The target is a bacterial N-acetyltransferase: MRMRKPPPLTSDSMSNPSSGHPVVLNEDKRRFEANVDGSLAVAEFIKTKDKLILTHTEVPPALSGKGIASLLAKTALQYARSSGLRVMPLCPFMAGYMARHPEWESLLVPGINVA

The starting binder is an antibody Fv with heavy and light variable domains: VH: EVQLVESGGGLVQPGGSLRLSCAASGFTADVTIDNWVRQAPGKGLEWVGDIIAYEGMGTTHYAESVKGRFTISRDDSKNSLYLQMNSLKTEDTAVYYCARTGIYEESGVFSEIKDAPWGQGTTVTVSS VL: DIVMTQTPLSLSVTPGQPASISCKSSQSLSNGFGPAQLNWVLQKPGQSPQRLIYEISKRASGVPDRFSGSGSGTDFTLKISRVEAEDVGVYYCMQRFGSRTFGQGTKLEIK

This is the structural model for those sequences.
Amino acid sequence: MRMRKPPPLTSDSMSNPSSGHPVVLNEDKRRFEANVDGSLAVAEFIKTKDKLILTHTEVPPALSGKGIASLLAKTALQYARSSGLRVMPLCPFMAGYMARHPEWESLLVPGINVA
Amino acid sequence: EVQLVESGGGLVQPGGSLRLSCAASGFTADVTIDNWVRQAPGKGLEWVGDIIAYEGMGTTHYAESVKGRFTISRDDSKNSLYLQMNSLKTEDTAVYYCARTGIYEESGVFSEIKDAPWGQGTTVTVSS
Amino acid sequence: DIVMTQTPLSLSVTPGQPASISCKSSQSLSNGFGPAQLNWVLQKPGQSPQRLIYEISKRASGVPDRFSGSGSGTDFTLKISRVEAEDVGVYYCMQRFGSRTFGQGTKLEIK
Repeated sequence: MRMRKPPPLTSDSMSNPSSGHPVVLNEDKRRFEANVDGSLAVAEFIKTKDKLILTHTEVPPALSGKGIASLLAKTALQYARSSGLRVMPLCPFMAGYMARHPEWESLLVPGINVA
Repeated sequence: EVQLVESGGGLVQPGGSLRLSCAASGFTADVTIDNWVRQAPGKGLEWVGDIIAYEGMGTTHYAESVKGRFTISRDDSKNSLYLQMNSLKTEDTAVYYCARTGIYEESGVFSEIKDAPWGQGTTVTVSS
Repeated sequence: DIVMTQTPLSLSVTPGQPASISCKSSQSLSNGFGPAQLNWVLQKPGQSPQRLIYEISKRASGVPDRFSGSGSGTDFTLKISRVEAEDVGVYYCMQRFGSRTFGQGTKLEIK
């Protein structure tokens, strides 16, 4: 007989105090997704052998100000780091995120400056 | 000299399909952003969708009004942009433009290219 | 979605007089990276649209210096220092990336 576990908490809640929803990598659509109460926020990319090119970030207005875009950014940057990819933040939000979070600067494609 | 030429417009019944082409020439950038924009009779400009491309790979995005019905693609060997329109509605009646811009990187600074042409447009009429 | 709101929607201007068009975005267009997000586009009667201003304030090729753009954050302005007859048409502001949106347009006519 197996005991039931207590209710789960998501592992992604540490970066977004108002959200507990995980970010999912959708390889077929080449984007990270956060589905929050039926509203879909995404961070789209092109992946090459050595780069993650962040092309578009879209967060529905109802989800803005809740840290969802920052959660997408953090997840995408963690993925790039664990995958050995350098980052090209073509999306203005992602570029701004990296400028505000200098701990990720070393991931930038060499020669790119987000400040 | 950068030039864009649209083709493939015409008269089509509701529920029909049509494929638009946009031939491009004389363009250089690190990233290209190709757009389809439409203008219904007597109305303003409405963005339809785009493809952002780097090294032959791209991502596509669509206005909600066309999502699931329209598909944007490129053929880099022909330097051509396409708009496949399915399940057409009367409200899709418009002049369709292609427009291209690009981003280049110089010394860590990304800049939009100065020359960002629009085509002359091609007319799509959806009428029963 | 970012909503771009233009005012006025229509202008009637005597040649030689200045004109000013406002564009407000529902979200800030400022960023810490790369080119700023706001463009101005002109559609002259019977013609396709053409770029006028990019990166808030940079003139496209062939655009006379009587056209200037300014702004930051959510508030942007296109100014024409001295309107000429060839300036007639509809002026649109637009954001550049993502779900690109256009303002409603400002029709400029000669009085």

The target site spans strands carrying Ile46, Thr55, His56 and Met88, a helix carrying Pro92 and Ala95, and a loop around Ile112. Numbering is sequential along each chain. All structures and binding outcomes here are computer predictions rather than measurements. Each mutant is compared with the reference, the best design up to that point.

## Mutant 1: heavy CDR3, light CDR1

Heavy F110I with light Q37F comes out behind in the prediction. Heavy Phe110 lies against target Met88 and Ile112, while the smaller isoleucine reaches only Ile112. Light Gln37 meets target Pro92, but phenylalanine finds no lasting partner. Either loss could be responsible.

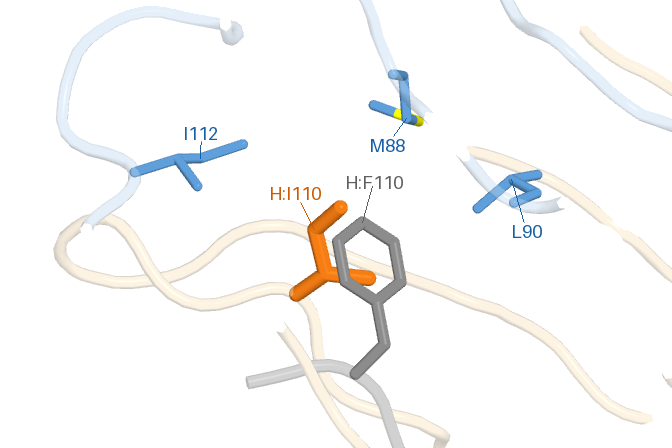
Heavy F110I, with the old side chain gray, the new one orange, and target Met88, Leu90 and Ile112 blue. Here and below, any dashes link polar atoms that lie close in one sampled model; the text goes by what most predictions agree on, which may be fewer bonds.

## Mutant 2: heavy CDR2

With heavy Y54W and T59L, predicted affinity is far lower. In the reference, heavy Tyr54 rests on target Ile53 and heavy Thr59 hydrogen-bonds to target Thr55. Tryptophan needs more room and leucine has no hydroxyl, but the mutant cannot be placed reliably, so both explanations are tentative.

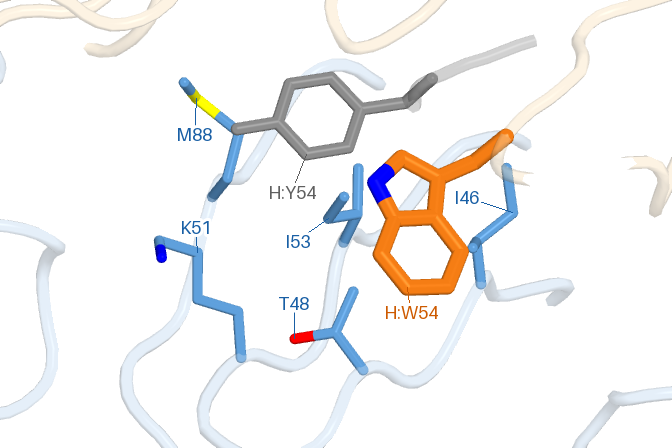
Heavy Y54W beside target Thr48, Lys51 and Ile53.

## Mutant 3: heavy CDR3

The pair heavy E105H and G108W is disfavored by the calculation. Position 105 has no stable contact before or after, and the tryptophan, replacing an unengaged glycine, only grazes target Gly111. The binder shifts and even gains contacts elsewhere, so the contacts leave this result unexplained.

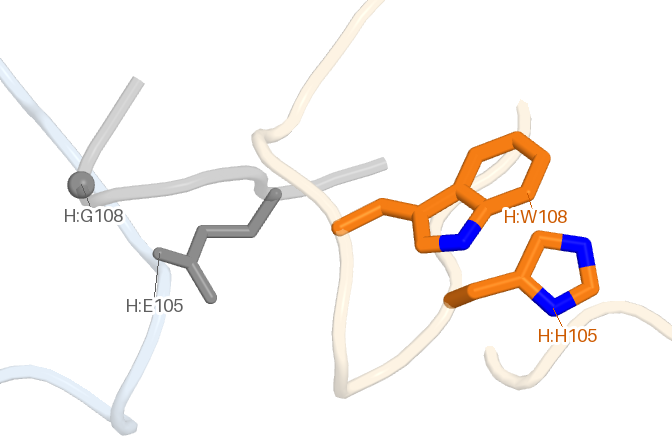
Heavy G108W and E105H, with the old binder overlaid on the new pose.

## Mutant 4: light CDR1

Light F33L with Q37Y comes out ahead in the prediction. Leucine gives up the phenylalanine's contacts with target Ala95, Ile112 and Val114. Tyrosine trades the glutamine's contact with target Pro92 for one with Ala95 and a hydrogen bond to the Pro89 backbone. As the binder shifts, heavy Tyr54 also hydrogen-bonds to target Lys51. These gains may outweigh the lost ring, and both replacements enter the reference.

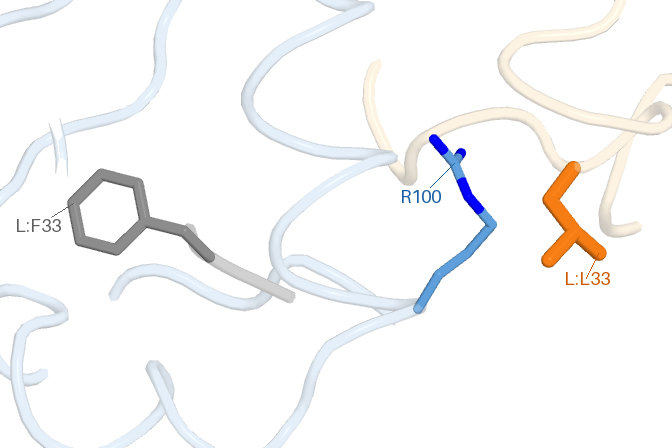
Light F33L near target Arg100, with the old binder overlaid on the new pose.

## Mutant 5: heavy CDR2, light CDR3

Carrying heavy M57D and light R100L, the antibody is far less likely to bind, by the model. Heavy Met57 had covered target Ile46, and light Arg100 had hydrogen-bonded to target His56. No dependable arrangement emerges for the mutant. A charge beside a nonpolar residue and a missing hydrogen-bond donor are both plausible costs.

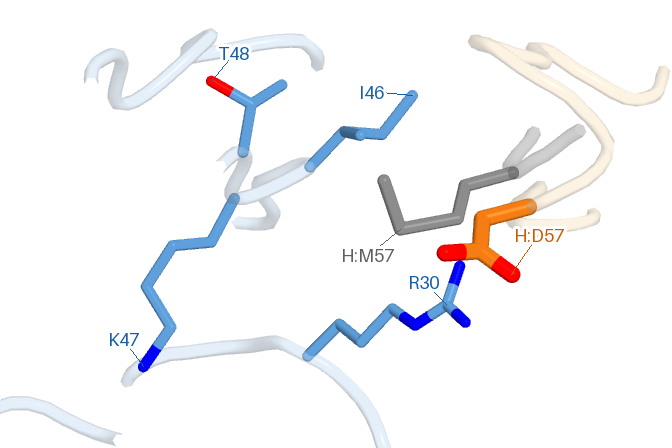
Heavy M57D near target Arg30, Ile46 and Thr48.

## Mutant 6: heavy CDR2 and CDR3

The calculation strongly disfavors heavy I52L with F110M. Leucine keeps the isoleucine's contact with target Thr55. In this reference, heavy Phe110 nestles among target Lys51, Met88, Val109 and Ile112, with a backbone-to-backbone hydrogen bond to target Pro110. Methionine retains only Ile112, and the binder shifts, losing further contacts. A flexible chain may substitute poorly for the ring, though both replacements could contribute.

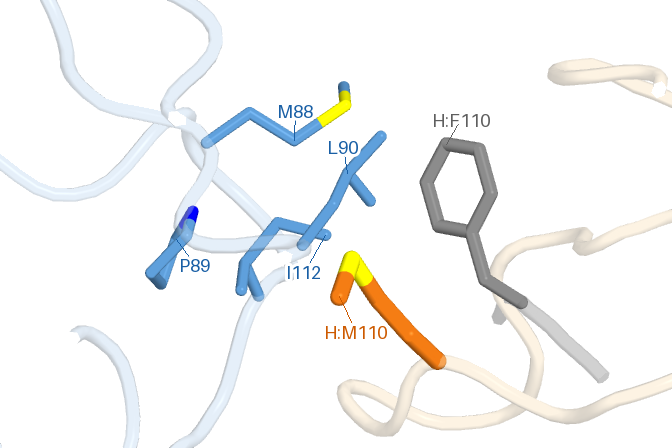
Heavy F110M near target Met88 and Ile112, with the old binder overlaid on the new pose.

## Mutant 7: heavy CDR3, light CDR1

Heavy E112P with light L33F gives higher predicted affinity. Neither outgoing residue holds the target steadily. The restored phenylalanine reaches target Ala95, Ala99 and Val114, while the proline brushes target Asn113 and Ala115. The pose moves, and light Asn31 gains a hydrogen bond to the target Pro92 backbone as heavy Tyr54 loses its bond to target Lys51. Nonpolar burial, a stiffer loop or both may help. This mutant becomes the reference.

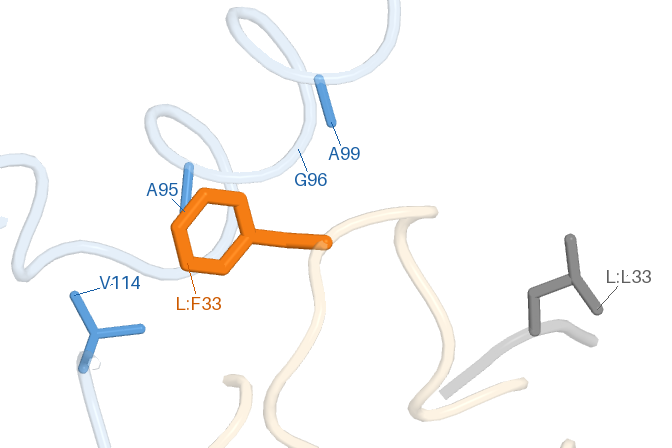
Light L33F near target Ala95, Ala99 and Val114, with the old binder overlaid on the new pose.

## Mutant 8: light framework

Light Y54F leaves predicted affinity about unchanged and is not kept. Neither ring has a persistent target contact, which probably makes the hydroxyl dispensable.

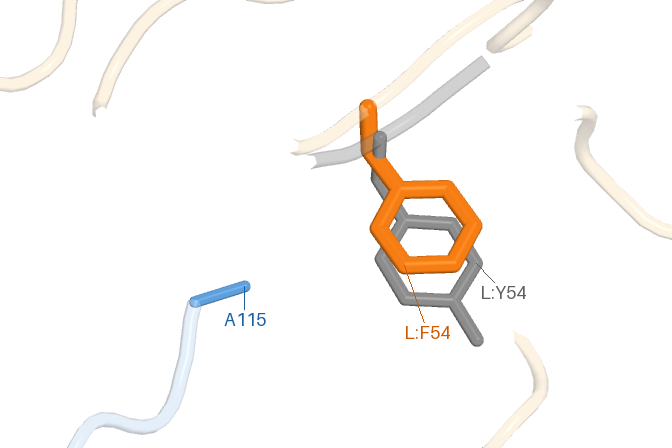
Light Y54F near target Ala115.

## Mutant 9: light CDR3

Light R96Y comes out roughly level in the prediction. Arginine hydrogen-bonds to the backbone of target Val114 and Ala115, whereas tyrosine just skims target Pro92. Bonds to a possibly mobile chain end may be worth little. The reference keeps arginine.

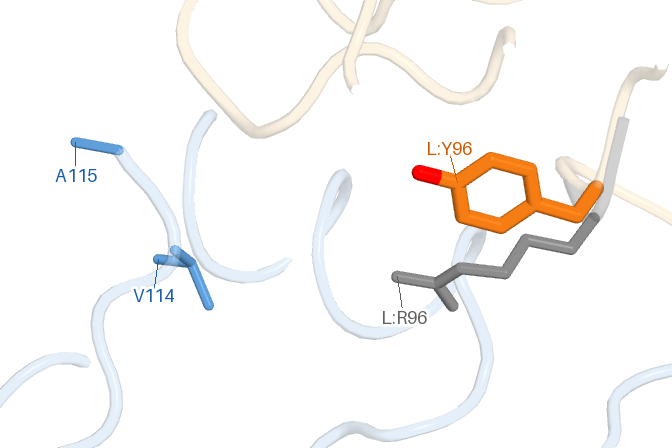
Light R96Y beside target Val114 and Ala115.

## Mutant 10: light CDR3

Light S99L is favored by the calculation and carried forward. Serine has no regular partner, but leucine extends to target His56. Covering that ring with a nonpolar side chain probably explains the gain, which comes even though heavy Thr59 loses its hydrogen bond to target Thr55.

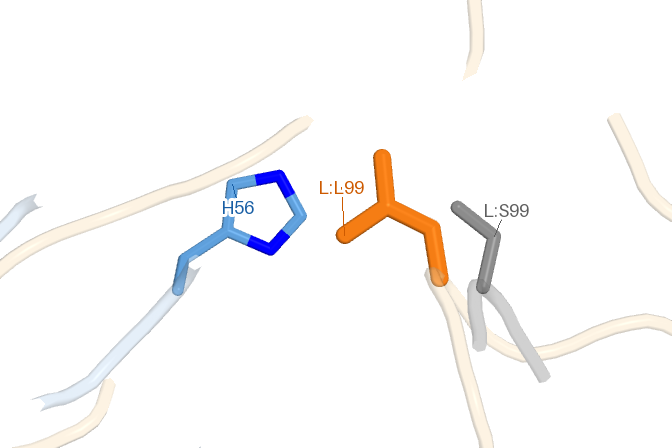
Light S99L beside target His56.

## Mutant 11: light CDR1

With light Y37F, the antibody is about as likely to bind, by the model. Both rings sit against target Pro92, suggesting that the hydroxyl adds little in this pose. Tyrosine stays.

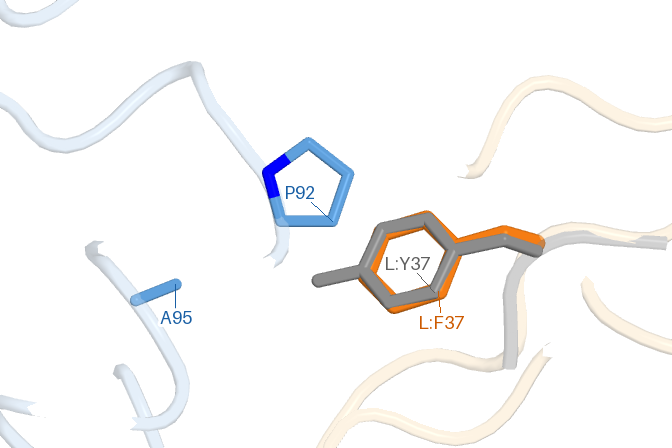
Light Y37F beside target Pro92 and Ala95.

## Mutant 12: light CDR3

Light L99N lowers predicted affinity. The polar asparagine scarcely reaches target His56, which leucine covers. Heavy Thr59 regains its hydrogen bond to target Thr55 without making up the difference, again suggesting that the nonpolar contact matters more.

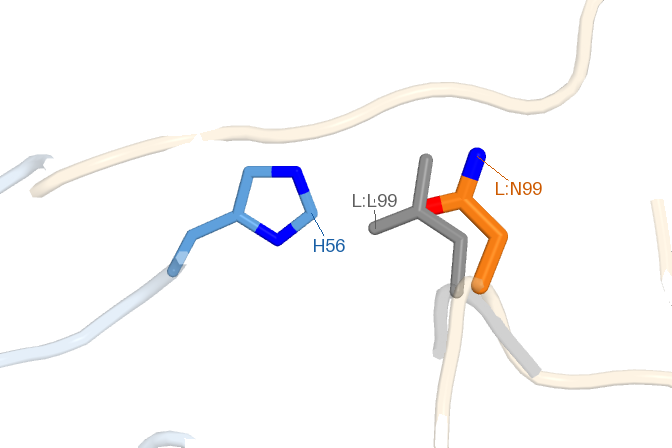
Light L99N beside target His56.

## Mutant 13: both CDR3 loops

Together, heavy F110L and light R96G fall behind in the prediction. Leucine keeps only target Val109 among the phenylalanine's partners and loses the backbone hydrogen bond. Light Arg96 has only a glancing contact with target Pro92 in this reference, and glycine is similarly peripheral. The lost ring is a plausible cause, but glycine could also loosen its loop, and contacts change elsewhere.

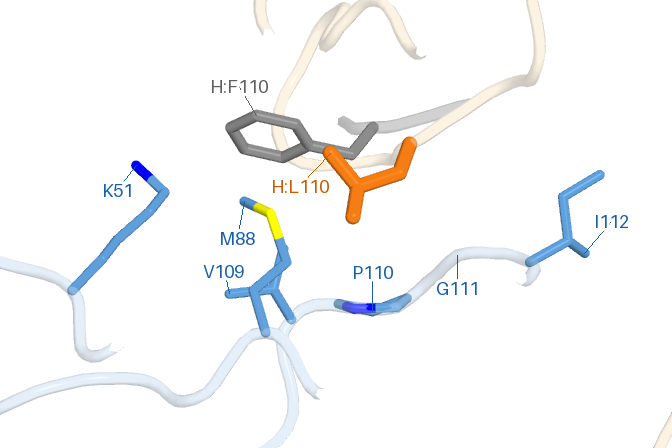
Heavy F110L among target Lys51, Met88, Val109 and Ile112.

## Mutant 14: heavy CDR2

On its own, heavy I52L is disfavored by the calculation. Both isomers touch target Thr55, but heavy Val31 loses contact with target Met88. Isoleucine branches nearer the backbone and may support the local fit better, although the contacts at position 52 show no difference.

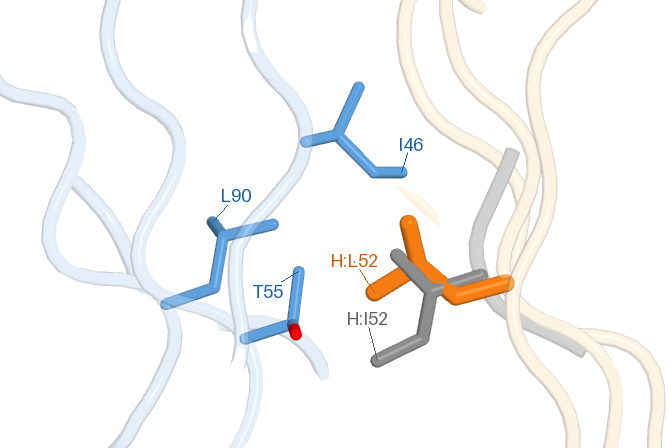
Heavy I52L near target Ile46, Thr55 and Leu90.

## Mutant 15: heavy CDR2

Heavy G58V makes little difference to predicted affinity and is not retained. Glycine lightly brushes target Arg30 and Ile46, while valine makes a backbone hydrogen bond to Arg30. That bond does not use the added side chain and appears to bring no net benefit.

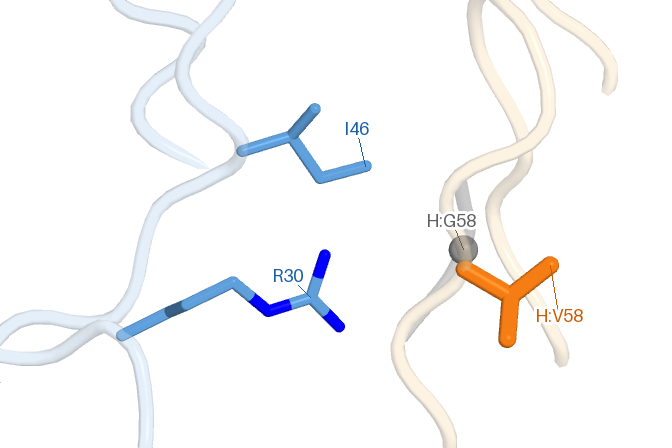
Heavy G58V beside target Arg30 and Ile46.

## Mutant 16: heavy CDR2 and CDR3

Heavy M57L with F110I makes binding less likely, by the model. Methionine spans target Arg30, Ile46 and Thr48, but the shorter leucine meets only Ile46. Isoleucine keeps target Val109 and Ile112 while losing Lys51, Met88 and the bond to Pro110. Reduced reach at either position could account for the decline.

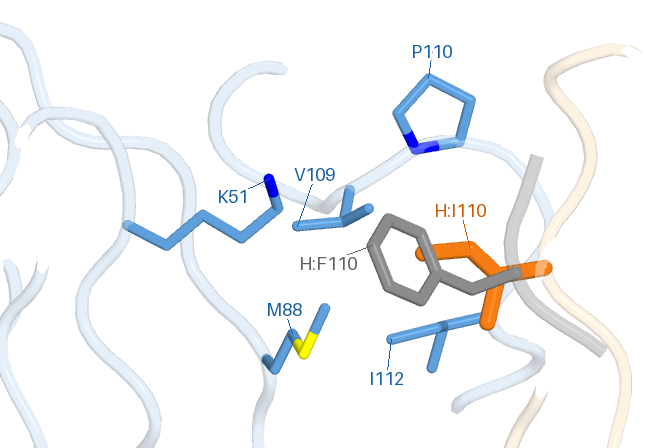
Heavy F110I among target Lys51, Met88, Val109 and Ile112.

## What the predictions favor

The best design overall is mutant 10: VH: EVQLVESGGGLVQPGGSLRLSCAASGFTADVTIDNWVRQAPGKGLEWVGDIIAYEGMGTTHYAESVKGRFTISRDDSKNSLYLQMNSLKTEDTAVYYCARTGIYEESGVFSPIKDAPWGQGTTVTVSS VL: DIVMTQTPLSLSVTPGQPASISCKSSQSLSNGFGPAYLNWVLQKPGQSPQRLIYEISKRASGVPDRFSGSGSGTDFTLKISRVEAEDVGVYYCMQRFGLRTFGQGTKLEIK

It differs from the start by heavy E112P, light Q37Y and light S99L. Its predicted affinity is far higher than the start's, and its interface is modelled with confidence.

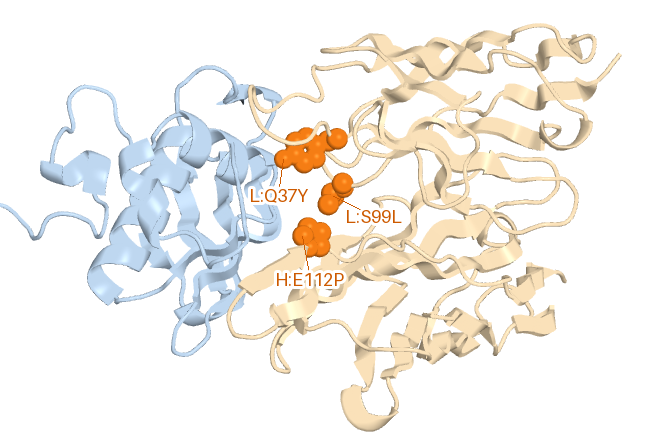
The final complex, with the target pale blue, the binder pale orange and side chains that differ from the start as orange spheres.

Along the target's strands, the predictions favor closely fitted nonpolar side chains. Single replacements give the clearest evidence: light Leu99 is preferred over serine or asparagine against target His56, and heavy Ile52 over leucine against target Thr55. Heavy Tyr54, Met57 and Thr59 extend this surface, though they change only in pairs, and heavy His61, never varied, hydrogen-bonds to target Glu44.

Elsewhere, the favored design uses aromatic rings. Heavy Phe110 bridges target Met88 and the Ile112 loop, and every mutant lacking it falls behind, always with a second replacement present. Against the target helix lie light Phe33, Phe97 and Tyr37, the last interchangeable with phenylalanine. Light Phe33 and heavy Pro112 are favored as a pair.

The calculation argues against aliphatic residues at heavy 110, small polar ones at light 99, and the combinations that bring bulk or negative charge into heavy positions 54, 57 and 59. It gives little reason to trade a well-fitted nonpolar contact for an extra hydrogen bond.